The target was an LSM domain-containing protein from Streptosporangiaceae.

Target sequence: MADVDVWMYELSSVEGKQQRVTVHLHGGQSLKGAVVQLDRTRNTVVLDEYAHGSASTRHASPVHTILLTAIQAVTIHQEE

Starting antibody Fv, numbered sequentially along each chain: VH: EVQLVQSGAEVKKPGASVKVSCKASGYTFTLYSHYWVRQAPGQGLEWIGEIFGLLNDTNFNEKFKSRATLTVDTSTSTAYLELSSLRSEDTAVYYCARNESMEYWGQGTLVTVSS VL: DIQMTQSPSSLSASVGDRVTITCKASQNISFFLAWFQQKPGKAPKGLIRSADKLVSGVPSRFSGSGSGTDFTLTISSLQPEDFATYYCQQTDTTPHTFGQGTKVEIK

Structure prediction before any mutation:
């Protein structure tokens, strides 16, 4: 409950921007991408793995829909 | 560039239906929720509902649930609002918008319901 | 439904003034509060998300604060282009209700 609100607040700073994040899941897996959308009703975040630059010529990109309750930590990477 | 372009103004009689389109460009349409809001002349904003493209899932303001239908056509990147059983109180500008913070808005569609 | 009450309903201010608009929710909505600006004949424009986070491209004279039930939009130095109607919206619970609006007129 409180953790979901924390993730919503922190990730909202980068929602819809090209800034990349790494989402560290319980169990040790990590998922990377730009934050496309936060959904308060479903408590999810959508990451688009190749939204940042280097995949601009591709029309498809891995997309991750992540339950906020599954998040252990978030790394927000600096632009550049 | 993100753009939402809506269909043109409509004039309808009471009891009819209207379908407003919202064509998206400049982003991957299915990754975002799309929202509908209306504004009666001289009045504030009223949230109608949302459709989440990845899950094709909808939520409605209960006020509209029996009369409103939200759909998407992913092949044309277009969201639709259909409102049935129109009344004069439904006269308003109807807006589509993207994502929960509603950062990107269409230009609005005036729907006039007159007898 | 969550009721959102804005104060004042309208105000007049001079260029350079500090303007404060408040929004009160009928129940705790945490930080799930957005602010919008609407000019006559135009679609609304997002200013603030998550109570205090400035939307990209919005001038830094706009700021938001608050959490829970009481929220504030501040314009630190009012400019001629800021005459508009301002709305708050809660995004915690559907339907995502709006405040009734605050009209800001510049003298």

All structures and binding effects described here came from computation, not from measurement.

## Light Arg49His

Predicted affinity following light Arg49His turned out about the same. This framework arginine had formed a salt bridge with target Glu15 and a hydrogen bond to its backbone. The shorter histidine gave up both and rested against target Ser12, while light Lys53 traded its packing on that serine for a hydrogen bond. The salt bridge therefore seemed replaceable, but the starting design was kept.

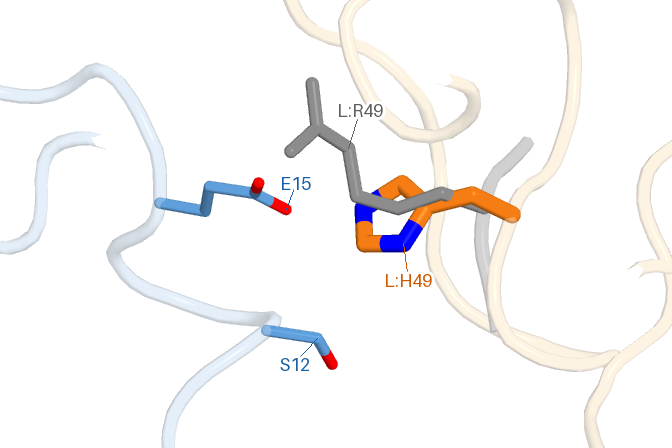
Light Arg49His near target Ser12 and Glu15, with the old side chain gray, the new one orange and target residues blue. Here and below, any dashes link polar atoms that lie close in one sampled model; the text counts only contacts that most of the models share.

## Light Phe32Leu and Asp52Gly

At a first look, light Phe32Leu with Asp52Gly seemed to hurt predicted binding badly. In CDR-L1, Phe32 had packed against target Met8 and Arg40; in CDR-L2, Asp52 had touched and hydrogen-bonded to target Tyr9. The mutant could not be placed reliably on the target. Losing either the ring or the carboxylate might have been responsible.

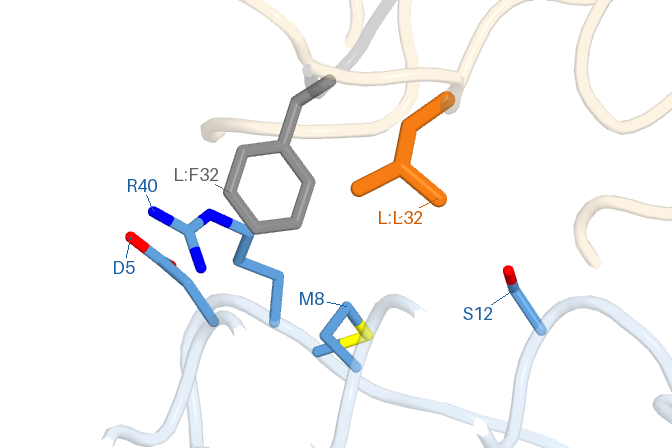
Light Phe32Leu with target Asp5, Met8, Ser12 and Arg40.

## Heavy Asn99His

Modeling suggested that, upon heavy Asn99His, the binder retained its affinity. This CDR-H3 asparagine only grazed target Glu15 and Gln37, and histidine only grazed Gln37, so there was apparently little to lose or gain. Asparagine stayed.

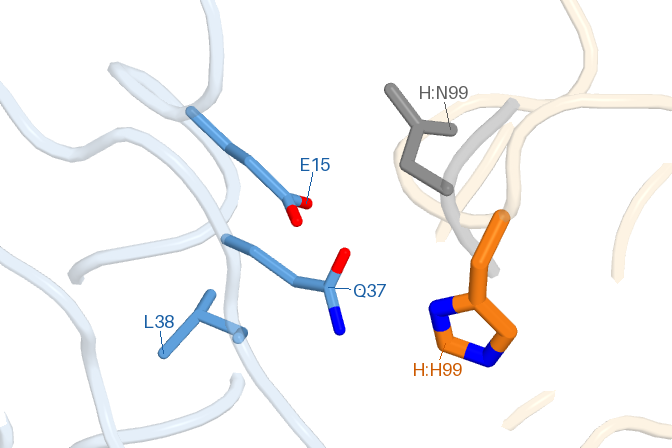
Heavy Asn99His with target Glu15, Gln37 and Leu38.

## Light Phe31Asn

With light Phe31Asn present, the binder's hold was predicted to loosen greatly. The phenylalanine had lain against Asp5, Met8 and Tyr9 on the target's helix, and without it no trustworthy pose emerged. A small polar amide was probably a poor substitute for a broad ring beside methionine and tyrosine.

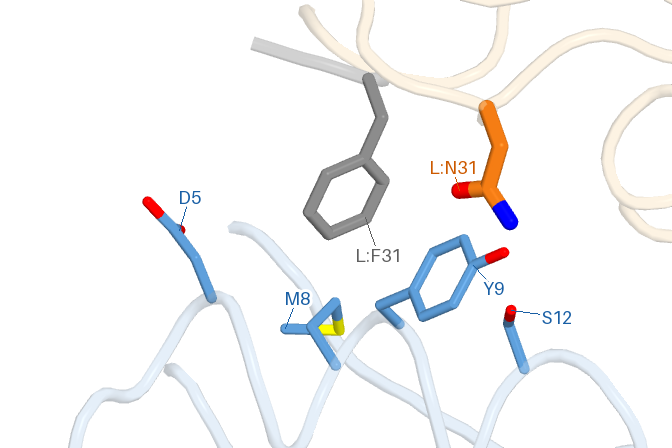
Light Phe31Asn with target Asp5, Met8, Tyr9 and Ser12.

## Heavy Tyr35Phe

When heavy Tyr35Phe was introduced, computed binding was left essentially unchanged. Neither ring kept steady contact with the target from this CDR-H1 position, which may explain why the hydroxyl was dispensable. Light Phe32 picked up contact with target Asp5, but the substitution was not carried forward.

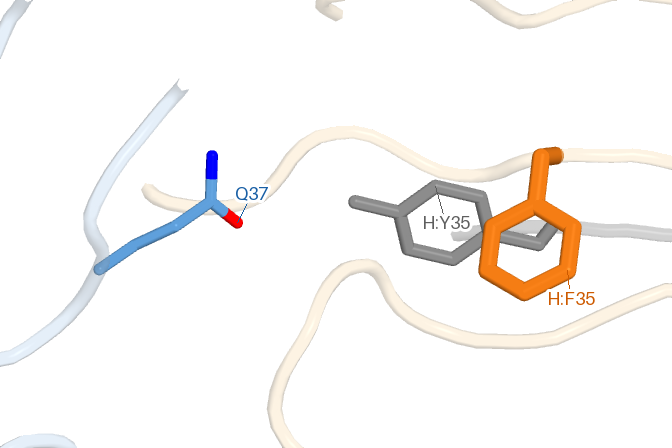
Heavy Tyr35Phe with target Gln37.

## Heavy Ser33Thr

Predicted affinity following heavy Ser33Thr came out level. Serine and threonine both hydrogen-bonded to Gln37, on a target strand, through backbone and side chain. Threonine preserved the hydroxyl, and its extra methyl group seemed to add nothing, so serine remained.

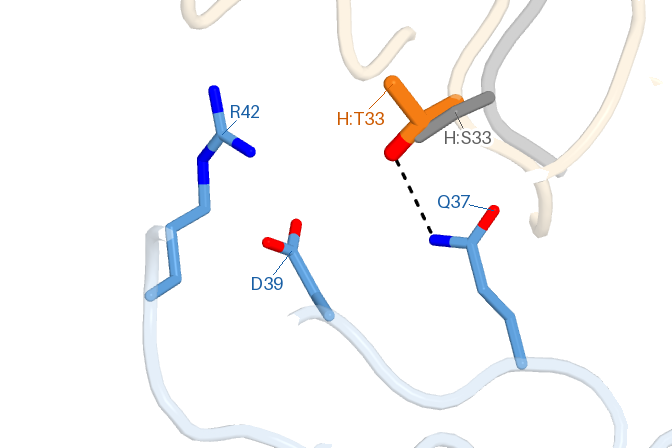
Heavy Ser33Thr with target Gln37, Asp39 and Arg42.

## Light Phe32Ile and Asp52Arg

A quick assessment of light Phe32Ile with Asp52Arg pointed to far weaker predicted binding. Again the ring against target Met8 and Arg40 was removed together with the aspartate that bonded to target Tyr9, and the modeled complex was too uncertain to read. Branched isoleucine might have fitted poorly, or the long, oppositely charged arginine might have; this pair could not separate the two.

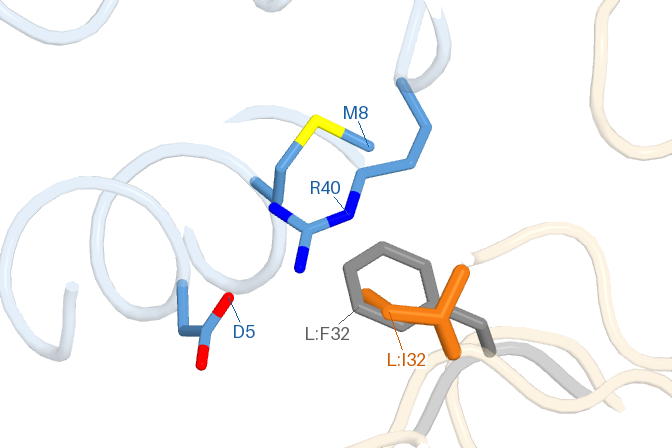
Light Phe32Ile with target Asp5, Met8 and Arg40.

## Light Phe32Tyr

Modeling suggested that, upon light Phe32Tyr, the binder gained affinity. Tyrosine kept the packing on target Met8 and Arg40, and also touched and hydrogen-bonded to target Asp5. The likely advantage was a hydroxyl that could reach a carboxylate with no sacrifice of the aromatic surface. This became the best design so far.

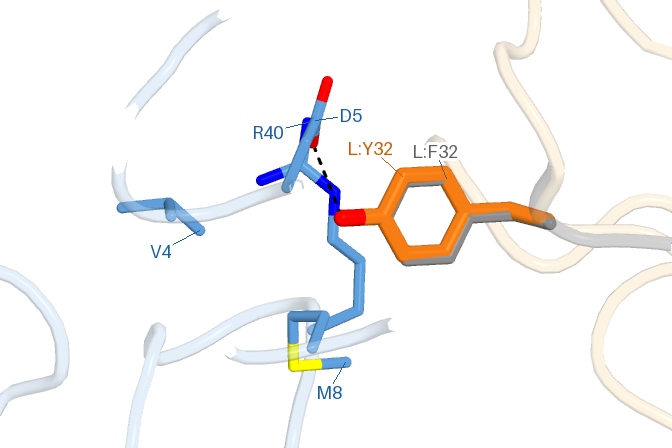
Light Phe32Tyr with target Val4, Asp5, Met8 and Arg40.

## Heavy Thr28Arg

Once heavy Thr28Arg was added, the binder's hold was expected to tighten. The CDR-H1 threonine had made no lasting target contact. Arginine formed a salt bridge with target Asp48 and a hydrogen bond to the backbone of target Arg58, while light Ser50 gained contact with target Tyr9. Length and positive charge probably let an idle position extend the interface. Arg28 joined light Tyr32 in the best design so far.

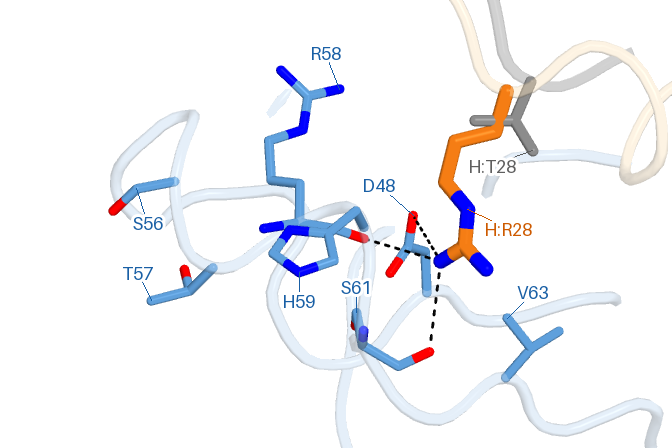
Heavy Thr28Arg with target Asp48, Arg58, Ser61 and Val63.

## Heavy Glu100Ser

When heavy Glu100Ser was introduced into the best design so far, predicted binding hardly moved. The CDR-H3 glutamate had sat near the like charge of target Asp39, but had also packed on target Arg40 and hydrogen-bonded to its backbone. Serine touched target Glu15 instead, and neighboring heavy Asn99 lost contacts with target Val36 and Gln37. Relief from repulsion may have been offset by these losses, and glutamate was retained.

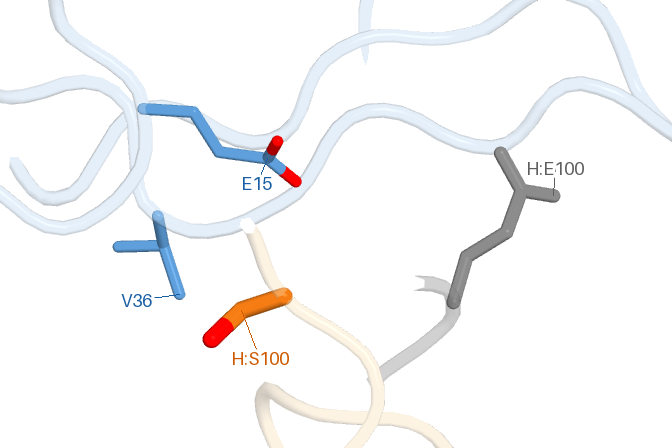
Heavy Glu100Ser with target Glu15 and Val36, the old binder laid onto the new pose.

## Light Tyr32Glu

Computed affinity following light Tyr32Glu turned out much lower. The tyrosine had contacted target Asp5, Met8 and Arg40, whereas the mutant had no credible bound arrangement. Glutamate removed the ring and would have brought negative charge near Asp5. This single substitution supported a need for an aromatic residue here, as the leucine and isoleucine mutants had hinted.

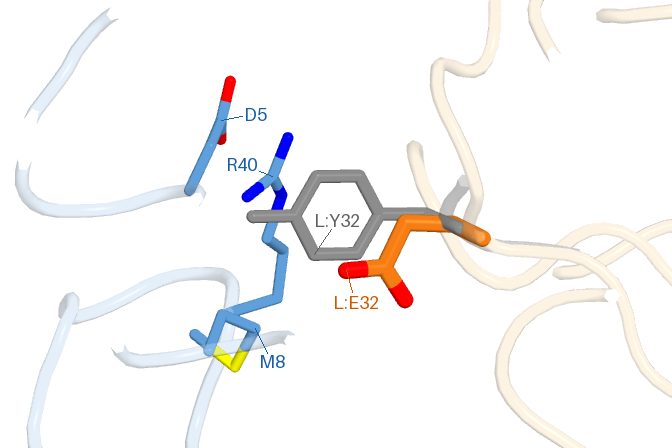
Light Tyr32Glu with target Asp5, Met8 and Arg40.

## Light Arg49Pro

On a quick pass, light Arg49Pro seemed to harm predicted binding severely. Arginine's salt bridge to target Glu15 and its bonds to the backbone of target Ser12 and Glu15 vanished, and proline scarcely reached Ser12. Light Ser50 also lost target Tyr9, and light Lys53 lost hydrogen bonds to target Ser12 and Ser13. Since histidine had been tolerated without the salt bridge, the likelier cause was proline's rigid backbone disturbing the adjoining CDR-L2.

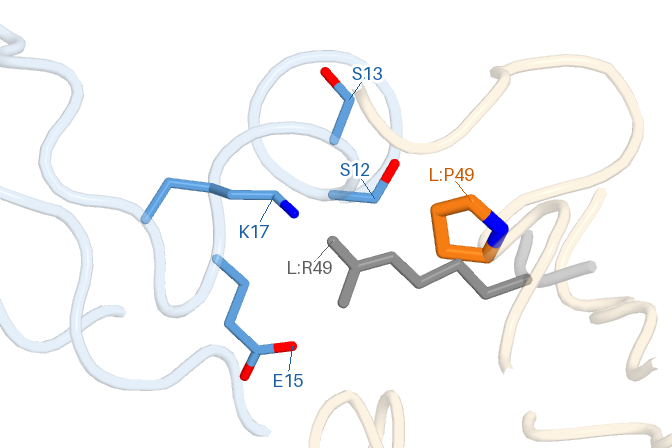
Light Arg49Pro with target Ser12, Ser13, Glu15 and Lys17.

## Light Phe31Ile and Asp92Gln

Modeling suggested that, upon light Phe31Ile with Asp92Gln, the binder lost affinity. Isoleucine kept contact with target Tyr9 but not Asp5 or Met8. In CDR-L3, glutamine replaced a salt bridge to target Arg40 with a hydrogen bond, and several contacts shifted elsewhere. Reduced coverage of the helix was a plausible cause, consistent with Phe31Asn, although neither substitution was tested alone.

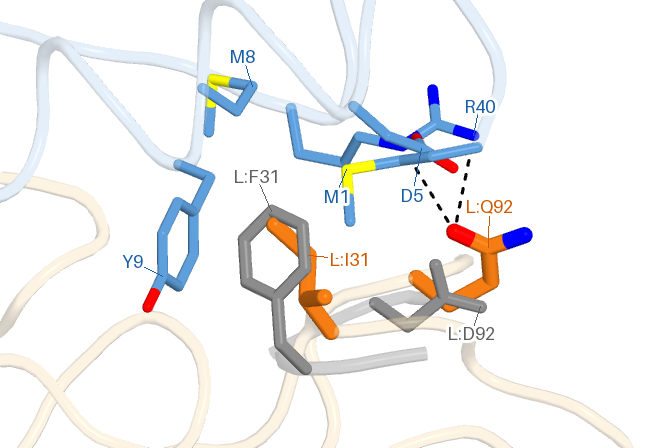
Light Phe31Ile and Asp92Gln with target Asp5, Met8, Tyr9 and Arg40.

## Light Lys53Arg

With light Lys53Arg in place, the binder's grip was predicted to hold. Arginine kept lysine's packing on target Tyr9 and Ser13 and its hydrogen bonds to Ser12 and the Tyr9 backbone. It lost the bond to Ser13, while light Ser30 gained one to target Asp5. Either long, basic side chain appeared to suit this end of the helix, and lysine stayed.

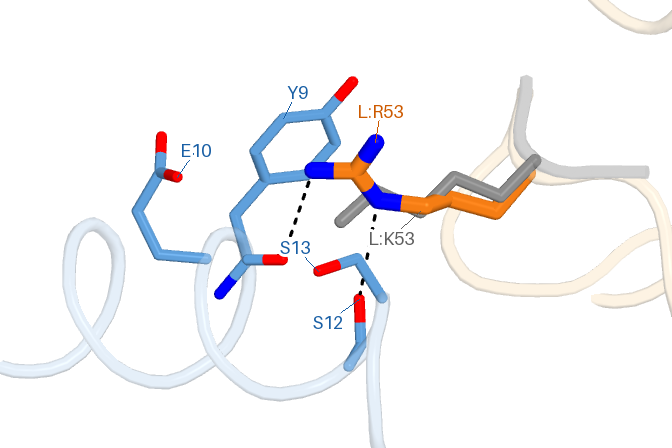
Light Lys53Arg with target Tyr9, Glu10, Ser12 and Ser13.

## Heavy Phe52Tyr and light Asp92Asn

When heavy Phe52Tyr and light Asp92Asn were introduced together, predicted binding improved. The CDR-H2 tyrosine packed on target Gln37 and Arg42 just as phenylalanine had. Asparagine exchanged the salt bridge with target Arg40 for a hydrogen bond, and light Arg49 lost its bonds to the target backbone but packed on Ser12. These contacts did not explain the gain. Both substitutions entered the best design so far.

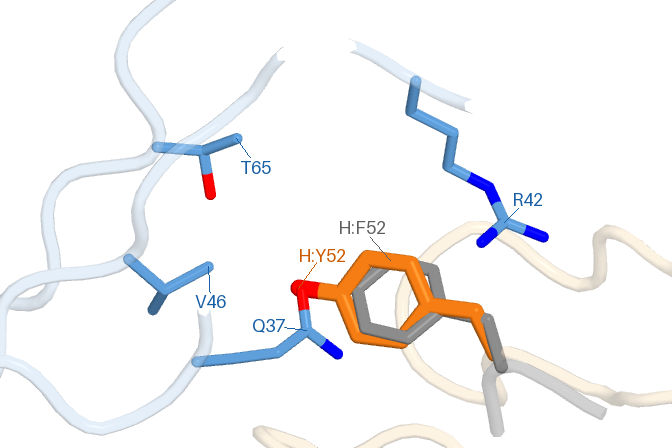
Heavy Phe52Tyr with target Gln37, Arg42, Val46 and Thr65.

## Light Asn92Asp

Predicted affinity following the reversion light Asn92Asp turned out lower. The salt bridge with target Arg40 returned, but heavy Glu50 lost its own with target Arg42, heavy Tyr52 lost contact with Arg42, and heavy Asn99 no longer packed on target Gln37. Restoring one charge pair may have shifted the pose at the heavy chain's expense. Asparagine was thus preferred, at least alongside heavy Tyr52, and was kept.

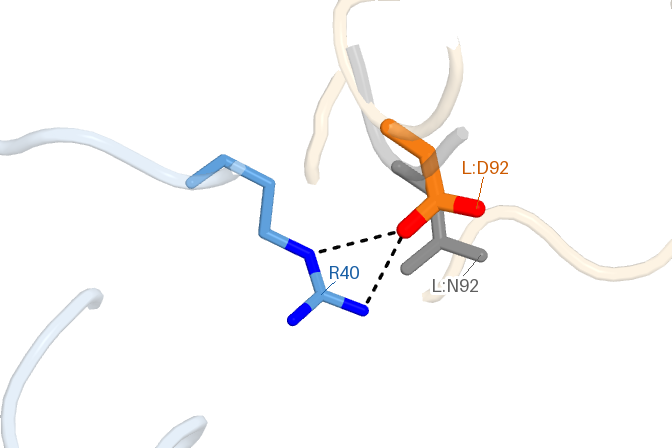
Light Asn92Asp with target Arg40.

## What the predictions favored

The best design overall carried heavy Thr28Arg and Phe52Tyr with light Phe32Tyr and Asp92Asn. It was predicted to bind far better than the starting design, with moderate confidence in its modeled interface.

Final design: VH: EVQLVQSGAEVKKPGASVKVSCKASGYRFTLYSHYWVRQAPGQGLEWIGEIYGLLNDTNFNEKFKSRATLTVDTSTSTAYLELSSLRSEDTAVYYCARNESMEYWGQGTLVTVSS VL: DIQMTQSPSSLSASVGDRVTITCKASQNISFYLAWFQQKPGKAPKGLIRSADKLVSGVPSRFSGSGSGTDFTLTISSLQPEDFATYYCQQTNTTPHTFGQGTKVEIK

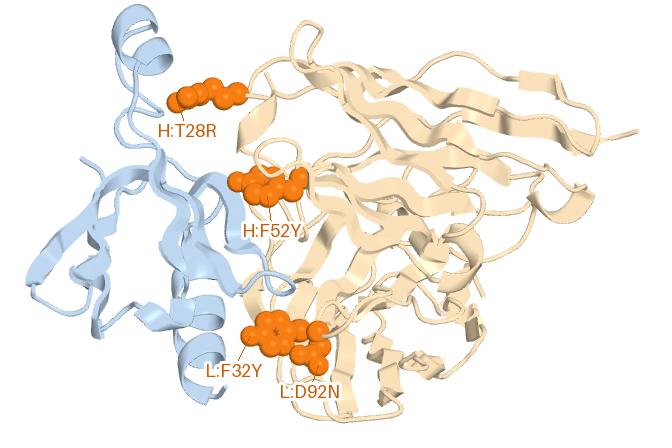
The whole final complex, with the target pale blue, the binder pale orange and side chains that differ from the start as orange spheres.

Against the target's helix, the predictions favored aromatic rings: light Phe31 over Asp5, Met8 and Tyr9, and light Tyr32 against Met8 and Arg40, with its hydroxyl available to Asp5. Light Asp52 and a long basic residue at light 53 supplied hydrogen bonds around target Tyr9 and Ser12, although Asp52 was never changed alone.

On the target's strands and loops, they favored a long positive side chain at heavy 28 for Asp48 and a neutral amide, asparagine, at light 92 for Arg40. A small hydroxyl residue at heavy 33 suited target Gln37, and a ring at heavy 52 lay against Gln37 and Arg42. Heavy Leu31 and Tyr32 covered target Val36, and heavy Glu50 and Asp57 paired with target Arg42, but these four went untested.

The predictions argued against giving up either CDR-L1 ring, placing an acid at light 32, or putting proline at light 49. They also cautioned against valuing a salt bridge in isolation, since the one to target Glu15 was replaceable and restoring the one to target Arg40 lowered computed affinity.